Editing a nanobody against a cysteine hydrolase

The target is a cysteine hydrolase from unclassified Candidatus Margulisiibacteriota, possibly a single domain of the protein: MDLKKKNTALLIIDVQIGLFRKKTPIYSELELLKNITTLITRSRTANIPIIFVQHSNKSRLIEDSDDWQIHPQLACQSSDVFIRKQHGSAFEETSLQNELDQKQISTLVITGIVTHGCVRATCYDAIKLGYEVVLAQDAHSGFNQDDGVYIEEWNAKFAAENIVLMPTESIYNLL

The starting nanobody, numbered sequentially along its chain: QVQLQESGGGLVQAGGSLRLSCAASGNINLEDDSGWYRQAPGKEREFVAAIDDEGKLTYADSVKGRFTISRDNAKNTVYLQMNSLKPEDTAVYYCASEFTGYWGQGTQVTVSS

Predicted complex (target, then binder):
């Protein structure tokens, strides 16, 4: 699979400061951030569009609050695409599909949090909408502290749903 | 599979009270950020109340002083005590585990005038 020959975008779901400040930590959060940052850096050198998705609600993630901001380690640039959402799927009632269509994107590399929530909902909608979906198998996570069993179980479920699972290292080499 | 289950809805006269419960099973922990939302026919789903992982409470202006969210961590259950109910409170009420994408199936609350 040669992702350079496909119209690919990197999608980073809900990696926002407030979710890293919760009492229960994100499972393997340092490795998660490292893997996402690796894909961001590679995408910049490969001229792959980077799309940041920011969730908001009326409590912890109030739009434009400090907690709502994207994690600073991701080093966003003003040229990146930013999508604001209030539902689980990054497609639901957002401009995401319009942004992808304008760039003629057909393949999504998906990362972010949480695995069975917004990541899952976005992956399933992307498949329904006809995108090829590559999920970075080690660049999504949640709050379950179970030695990675939750993530492994969900990766198996995703693989059964026409979602391509790859480690970050493999995606890096194919971009 | 249903991992969040609301109960306690029903028909009540204006001025009355109801208590909603939301029990979680599986890997959902309601000790984390949890909340209640509602949707009346033909309207968008709206926020009602939330409780965060430190116990901080947030309410929509329309329910402040009348509704109380609470949590029993031992039972993995979140409650919504609804007092002084108004016909405008008629809706399907949904429990949510915030940031996980899990929602309950909803429980109908109907407030008659």
């Amino acid at each position: 699979m040669d992702l350079k020959k496909k119209n690919t975008a990197l999608l980073i779901i809900d990696v926002q400061i407030g979710l890293f400040r919760k009492k229960t930590p994100i499972y393997s959060e340092l490795e998660l951030l490292k893997n996402i940052t690796t894909l961001i850096t590679r995408s910049r050198t490969a001229n792959i569009p980077i799309i940041f998705v920011q969730h908001s609600n009326k409590s912890r993630l109030i739009e434009d609050s400090d907690d709502w901001q994207i994690h600073p380690q991701l080093a966003c640039q003003s040229s990146d695409v930013f999508i604001r959402k209030q539902h689980g799927s990054a497609f639901e009632e957002t401009s995401l599909q319009n942004e992808l269509d304008q760039k003629q994107i057909s393949t999504l590399v998906i990362t972010g949090i949480v695995t069975h929530g917004c990541v899952r909902a976005t992956c399933y909608d992307a498949i329904k909408l006809g995108y090829e979906v590559v999920l970075a198998q080690d660049a999504h996570s949640g709050f379950n502290q179970d030695d990675g069993v939750y993530i492994e179980e969900w990766n198996a479920k995703f693989a059964a749903e026409n979602i391509v699972l790859m480690p970050t290292e493999s995606i890096y080499n194919l971009l | 599979q249903v991992q969040l289950q609301e109960s306690g809805g029903g028909l009540v006269q204006a001025g009355g009270s109801l208590r909603l419960s939301c029990a979680a099973s599986g890997n959902i922990n309601l000790e984390d950020d949890s909340g209640w939302y509602r949707q009346a026919p033909g309207k968008e789903r709206e926020f009602v109340a939330a409780i965060d992982d430190e116990g901080k409470l947030t309410y929509a202006d329309s329910v402040k002083g009348r509704f109380t969210i609470s949590r029993d961590n031992a039972k993995n259950t979140v409650y919504l005590q609804m007092n002084s109910l108004k016909p405008e409170d008629t809706a399907v009420y949904y429990c949510a585990s915030e940031f996980t994408g899990y929602w309950g199936q909803g429980t109908q609350v109907t407030v008659s005038s």

All structures and binding effects here are computed predictions, with no experimental measurement behind them.

1. Q: What happens when the binder's CDR3 takes two edits, E to N at position 98 and Y to H at position 102? A: The result is a large predicted loss. Before the edits, binder Y102 rests against target H116 and binder E98 just grazes target N57. Afterward the nanobody cannot be placed reliably, so there are no new contacts to interpret, and neither edit can be blamed alone. The starting design remains the parent sequence.

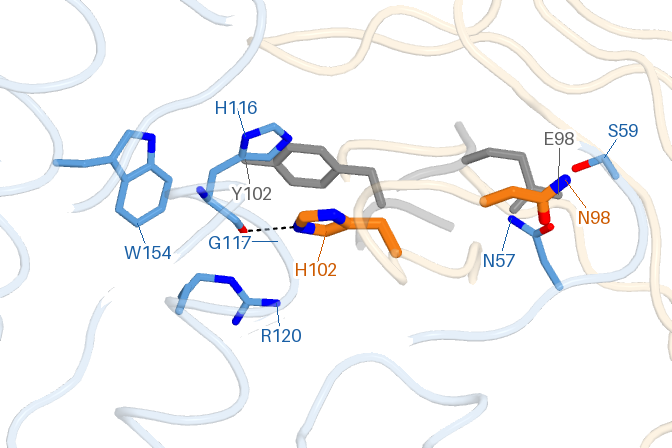
E to N at position 98 and Y to H at position 102, with target N57, S59, H116, G117, R120 and W154; old side chains are gray, new ones orange and target residues blue. These views use one predicted model apiece and draw its polar contacts as dashes; the text follows the consensus of the predictions, so the two can differ.

2. Q: How does T to K at position 58, in CDR2, fare? A: It is predicted to impair binding. The threonine sits against target S59, whereas the lysine only brushes the target's K58, S59 and I62. A long, positive side chain may fit poorly beside this lysine-bearing loop, although new contacts do appear elsewhere, from binder E54 to target K23 and binder E98 to target N57. The edit is dropped.

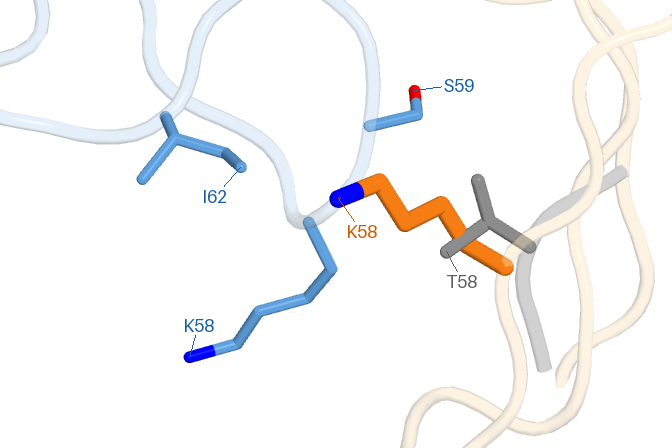
T to K at binder position 58, with target K58, S59 and I62.

3. Q: What does D to V at position 53, also in CDR2, do? A: It brings a predicted loss. Binder D53 lies against target K23, hydrogen-bonds to its backbone and forms a salt bridge with target R60. Valine keeps only the nonpolar contact with K23. Losing the carboxylate probably costs more than is recovered by a new salt bridge from binder E31 to K23. D53 stays.

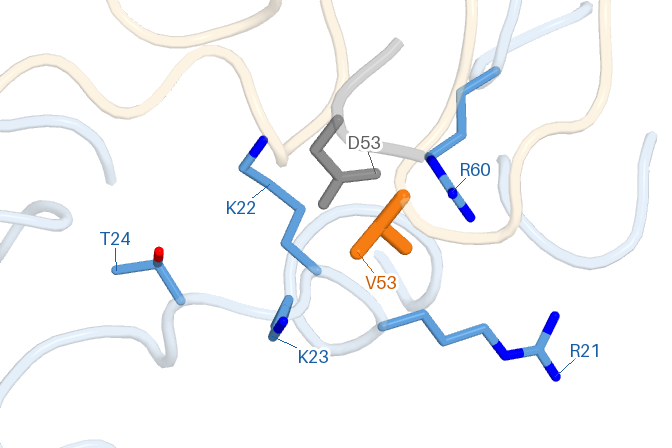
D to V at position 53, with target R21, K22, K23, T24 and R60.

4. Q: What about D to E at position 33 in CDR1, together with F to L at position 99 in CDR3? A: The pair is predicted to impair binding. Binder D33 trades its salt bridges to target K22 and R60 for glutamate's hydrogen bonds to N57, S59 and the R60 backbone. Binder F99 nestles among target L19, H55, N57, R60 and L61, while the smaller leucine meets only L19 and K22. The nanobody also shifts on the target. Either edit could be responsible, and neither is kept.

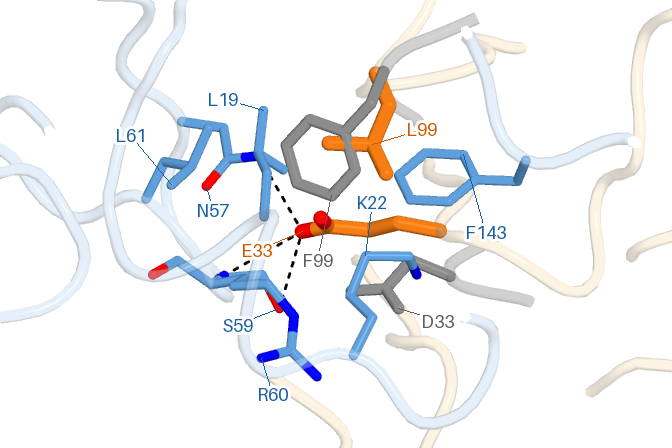
D to E at position 33 and F to L at position 99, with target L19, K22, N57, S59, R60, L61 and F143.

5. Q: How does the design respond to G to Q at position 101, in CDR3? A: With a predicted gain. The glycine has only glancing contact with target G117 and R120. Glutamine extends to target G88, resting on it and hydrogen-bonding to its backbone, and binder F99 picks up target K22. An amide side chain plausibly suits this loop because it can reach a backbone group that glycine leaves unused. This design becomes the parent sequence.

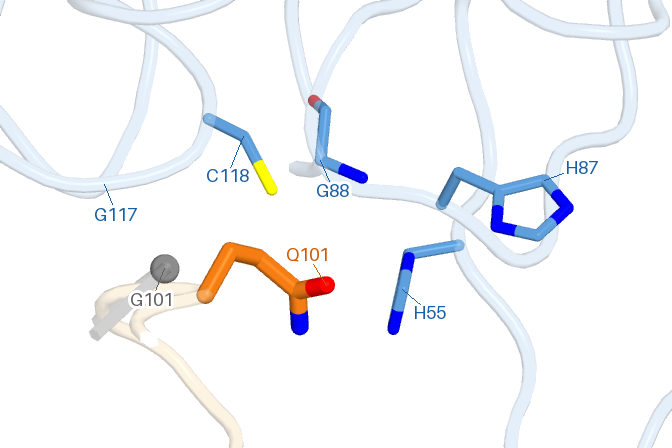
G to Q at position 101, with target H55, H87, G88, G117 and C118.

6. Q: What follows from T to S at position 100, next door in CDR3? A: Predicted binding is essentially unchanged. Both residues lie against target H116. The backbone hydrogen bond between binder T100 and target R120 disappears, while binder Q101 gains contact with target C118, so the differences may cancel. The parent sequence keeps T100.

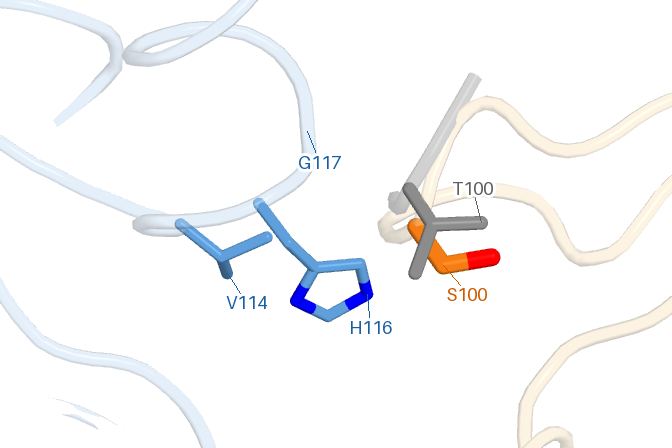
T to S at position 100, with target V114, H116 and G117.

7. Q: How does D to N at position 52, in CDR2, turn out? A: It is predicted to impair binding severely. Binder D52 forms a salt bridge with target R60, which asparagine scarcely reaches. Binder D33 and F99 also lose their contacts with R60, although binder E54 gains a salt bridge to it. The likely cost is this wider disturbance around the arginine. The edit is discarded.

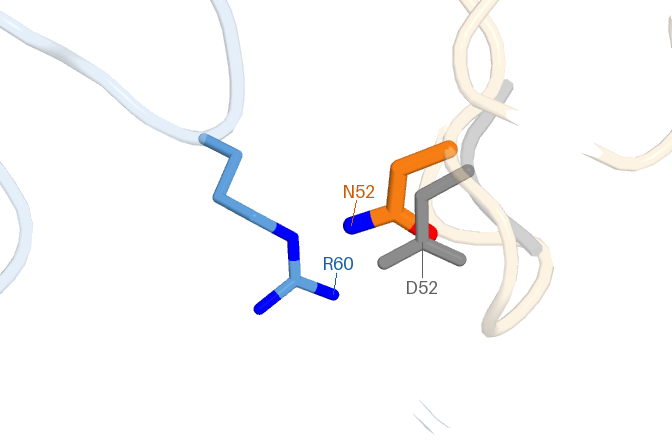
D to N at position 52, with target R60.

8. Q: What does T to K at position 58 do now that the binder carries Q101? A: It makes little predicted difference. Again a close fit against target S59 gives way to faint contact with the target's K58, S59 and I62. The contacts do not explain why the same edit gives a predicted loss in trial 2, but the two trials suggest that lysine's cost depends on context. T58 stays.

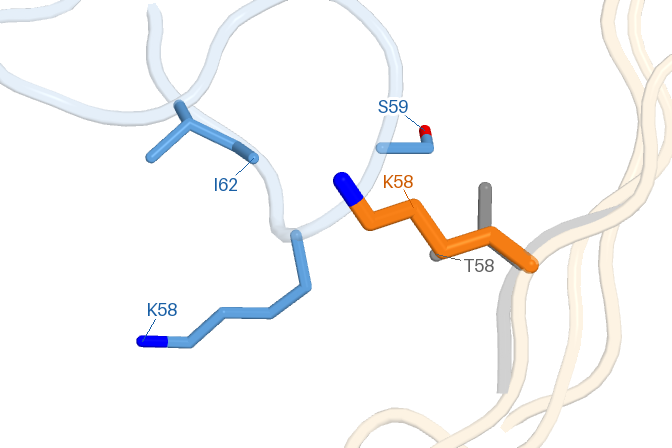
T to K at binder position 58, with target K58, S59 and I62.

9. Q: Does Y to F at position 102, in CDR3, matter? A: Predicted binding holds about level. In this parent sequence the tyrosine only skims target H116, R120 and W154, and phenylalanine settles more closely against H116 and R120. The hydroxyl seems dispensable, yet the closer fit brings no clear benefit. Y102 is retained.

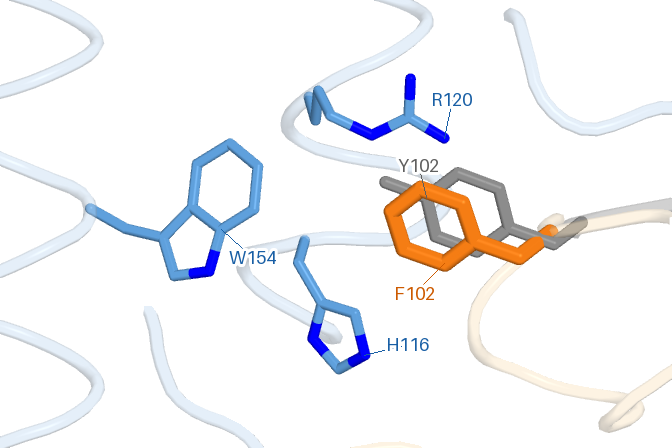
Y to F at position 102, with target H116, R120 and W154.

10. Q: What is the effect of E to Y at position 31, in CDR1? A: The edit is predicted to improve binding. Neither residue makes lasting contact with the target, so direct contacts do not explain the result. Binder D53 does gain a hydrogen bond to the backbone of target T24, which hints at an indirect effect on how the loops sit. Y31 joins Q101 in the parent sequence.

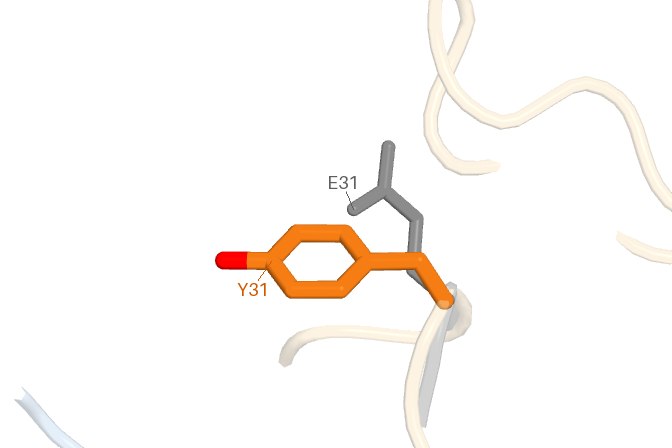
E to Y at position 31, with no target residue near enough to be drawn.

11. Q: How does D to E at position 33 fare by itself? A: It gives a predicted loss. The salt bridges from binder D33 to target K22 and R60 are replaced by a hydrogen bond to target S59, and binder F99 loses touch with target R60 and L61. Since glutamate has the same charge, its extra length probably misplaces the carboxylate. This edit could therefore account for the outcome of trial 4 without the leucine. It is not kept.

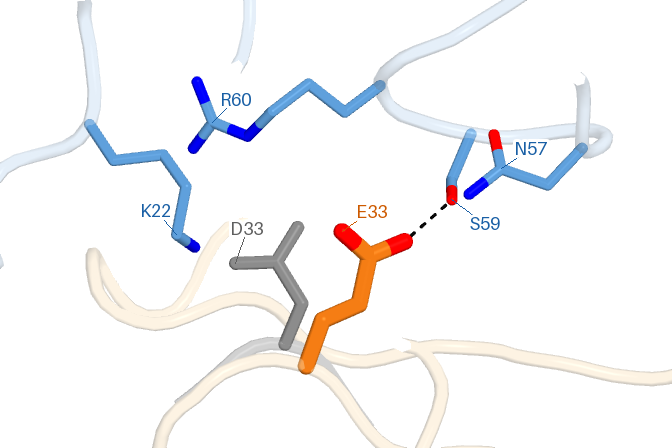
D to E at position 33, with target K22, N57, S59 and R60.

12. Q: And D to N at position 33? A: A large predicted loss follows. Asparagine is about the size of aspartate and hydrogen-bonds to target K22 and S59, but being neutral it forms neither salt bridge. Binder F99 again parts from target R60, and binder E54 from target K23. Taken with the glutamate trials, this suggests that the position needs both a negative charge and a short reach. D33 stays.

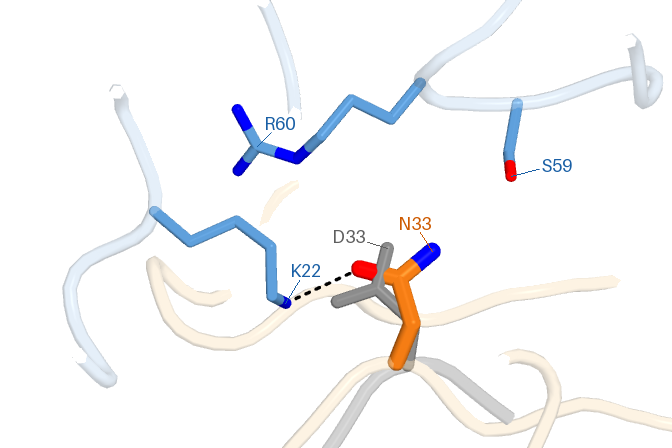
D to N at position 33, with target K22, S59 and R60.

13. Q: What comes of pairing E to L at position 54 in CDR2 with E to A at position 98 in CDR3? A: Together they are predicted to impair binding greatly. In the parent sequence, binder E54 leans on target K23 and binder E98 hydrogen-bonds to target N57. With both acids gone, no dependable placement emerges. Removing negative charge opposite a basic surface may be the cause. Trial 1 also replaces E98, but neither trial isolates it. Both edits are dropped.

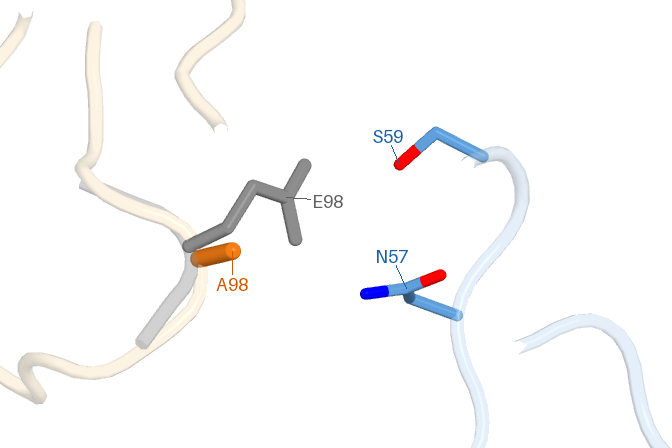
E to A at position 98, with target N57 and S59.

14. Q: How does D to Q at position 52 compare with the parent sequence? A: The prediction is about even. Glutamine gives up the salt bridge to target R60 but hydrogen-bonds to that arginine and lies along it, while binder E54 leaves target K23 to pair with R60. Charge at position 52 thus appears optional if contact with R60 survives, which the shorter asparagine hardly manages. D52 is retained.

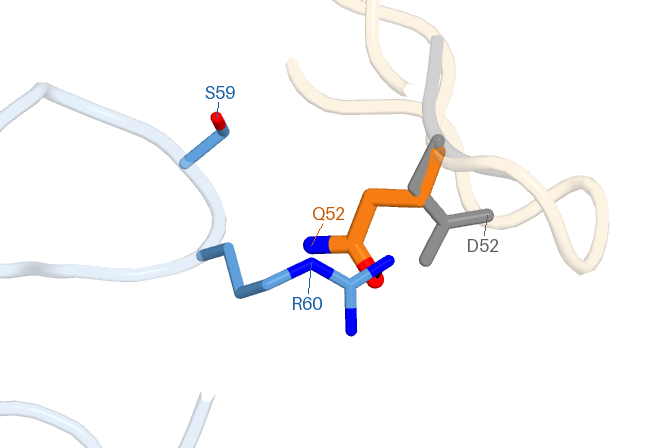
D to Q at position 52, with target S59 and R60.

15. Q: What happens with N to I at position 29 in CDR1 and E to D at position 54 in CDR2? A: The pair yields a predicted gain. Position 29 has no stable target contact before or after, and binder D54 rests on target K23 as the glutamate does. Binder Y31, however, now makes a backbone hydrogen bond with target K22 and lies against T24 and F143. This may outweigh the loss of the K22 contacts made by binder D32 and F99. Neither edit can be credited alone, and both enter the parent sequence.

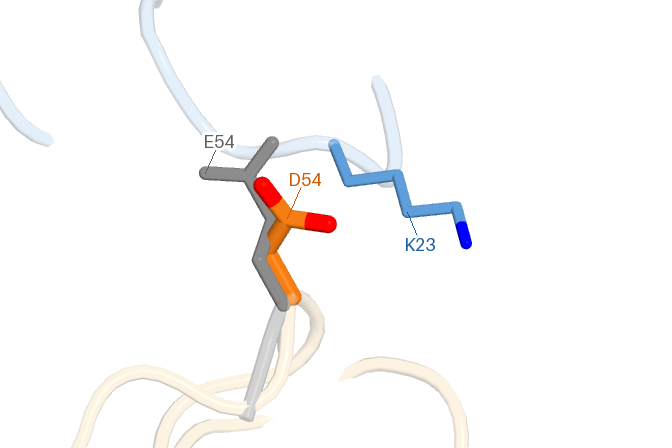
E to D at position 54, with target K23.

The best design is the one from trial 15, which carries I29, Y31, D54 and Q101 and shows a large predicted gain over the start, with a confidently modelled interface. Its sequence is: QVQLQESGGGLVQAGGSLRLSCAASGNIILYDDSGWYRQAPGKEREFVAAIDDDGKLTYADSVKGRFTISRDNAKNTVYLQMNSLKPEDTAVYYCASEFTQYWGQGTQVTVSS

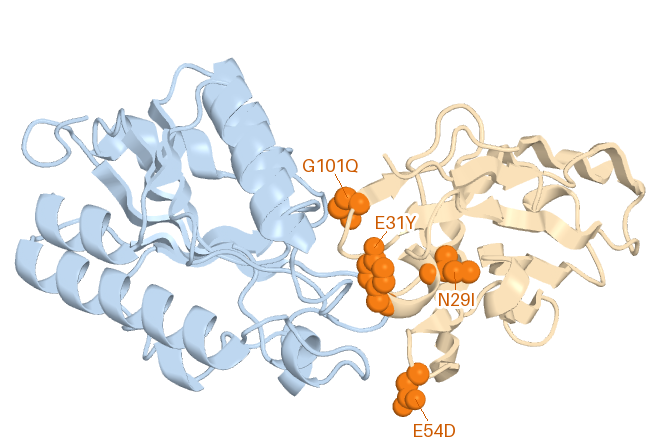
The whole final complex, with the target pale blue, the binder pale orange and the side chains that differ from the start as orange spheres.

The predictions favor a binder that meets the target's basic loop residues with well-placed acids. Aspartates at binder positions 33 and 53 each bridge target K22 and R60, and D53 also hydrogen-bonds to K23 and T24. Position 52 needs to stay engaged with R60, through either aspartate or glutamine, and a short acid fits at position 54 beside K23.

In CDR3, the favored design has an aromatic ring at position 99 against target L19, H55, R60, L61 and F143, and a glutamate at 98 bonded to N57, though neither is tested alone. Glutamine at 101 reaches the target's G88 backbone. Threonine or serine serves at 100, and tyrosine or phenylalanine at 102. In CDR1, tyrosine at 31 ends up against target T24, F143 and Q145, while framework F47 and CDR2 T58 rest against the target's K58 and S59, respectively.

The predictions weigh against lengthening or neutralizing binder D33, asparagine at 52, valine at 53 and both paired edits that remove E98. Lysine at binder position 58 is neutral at best.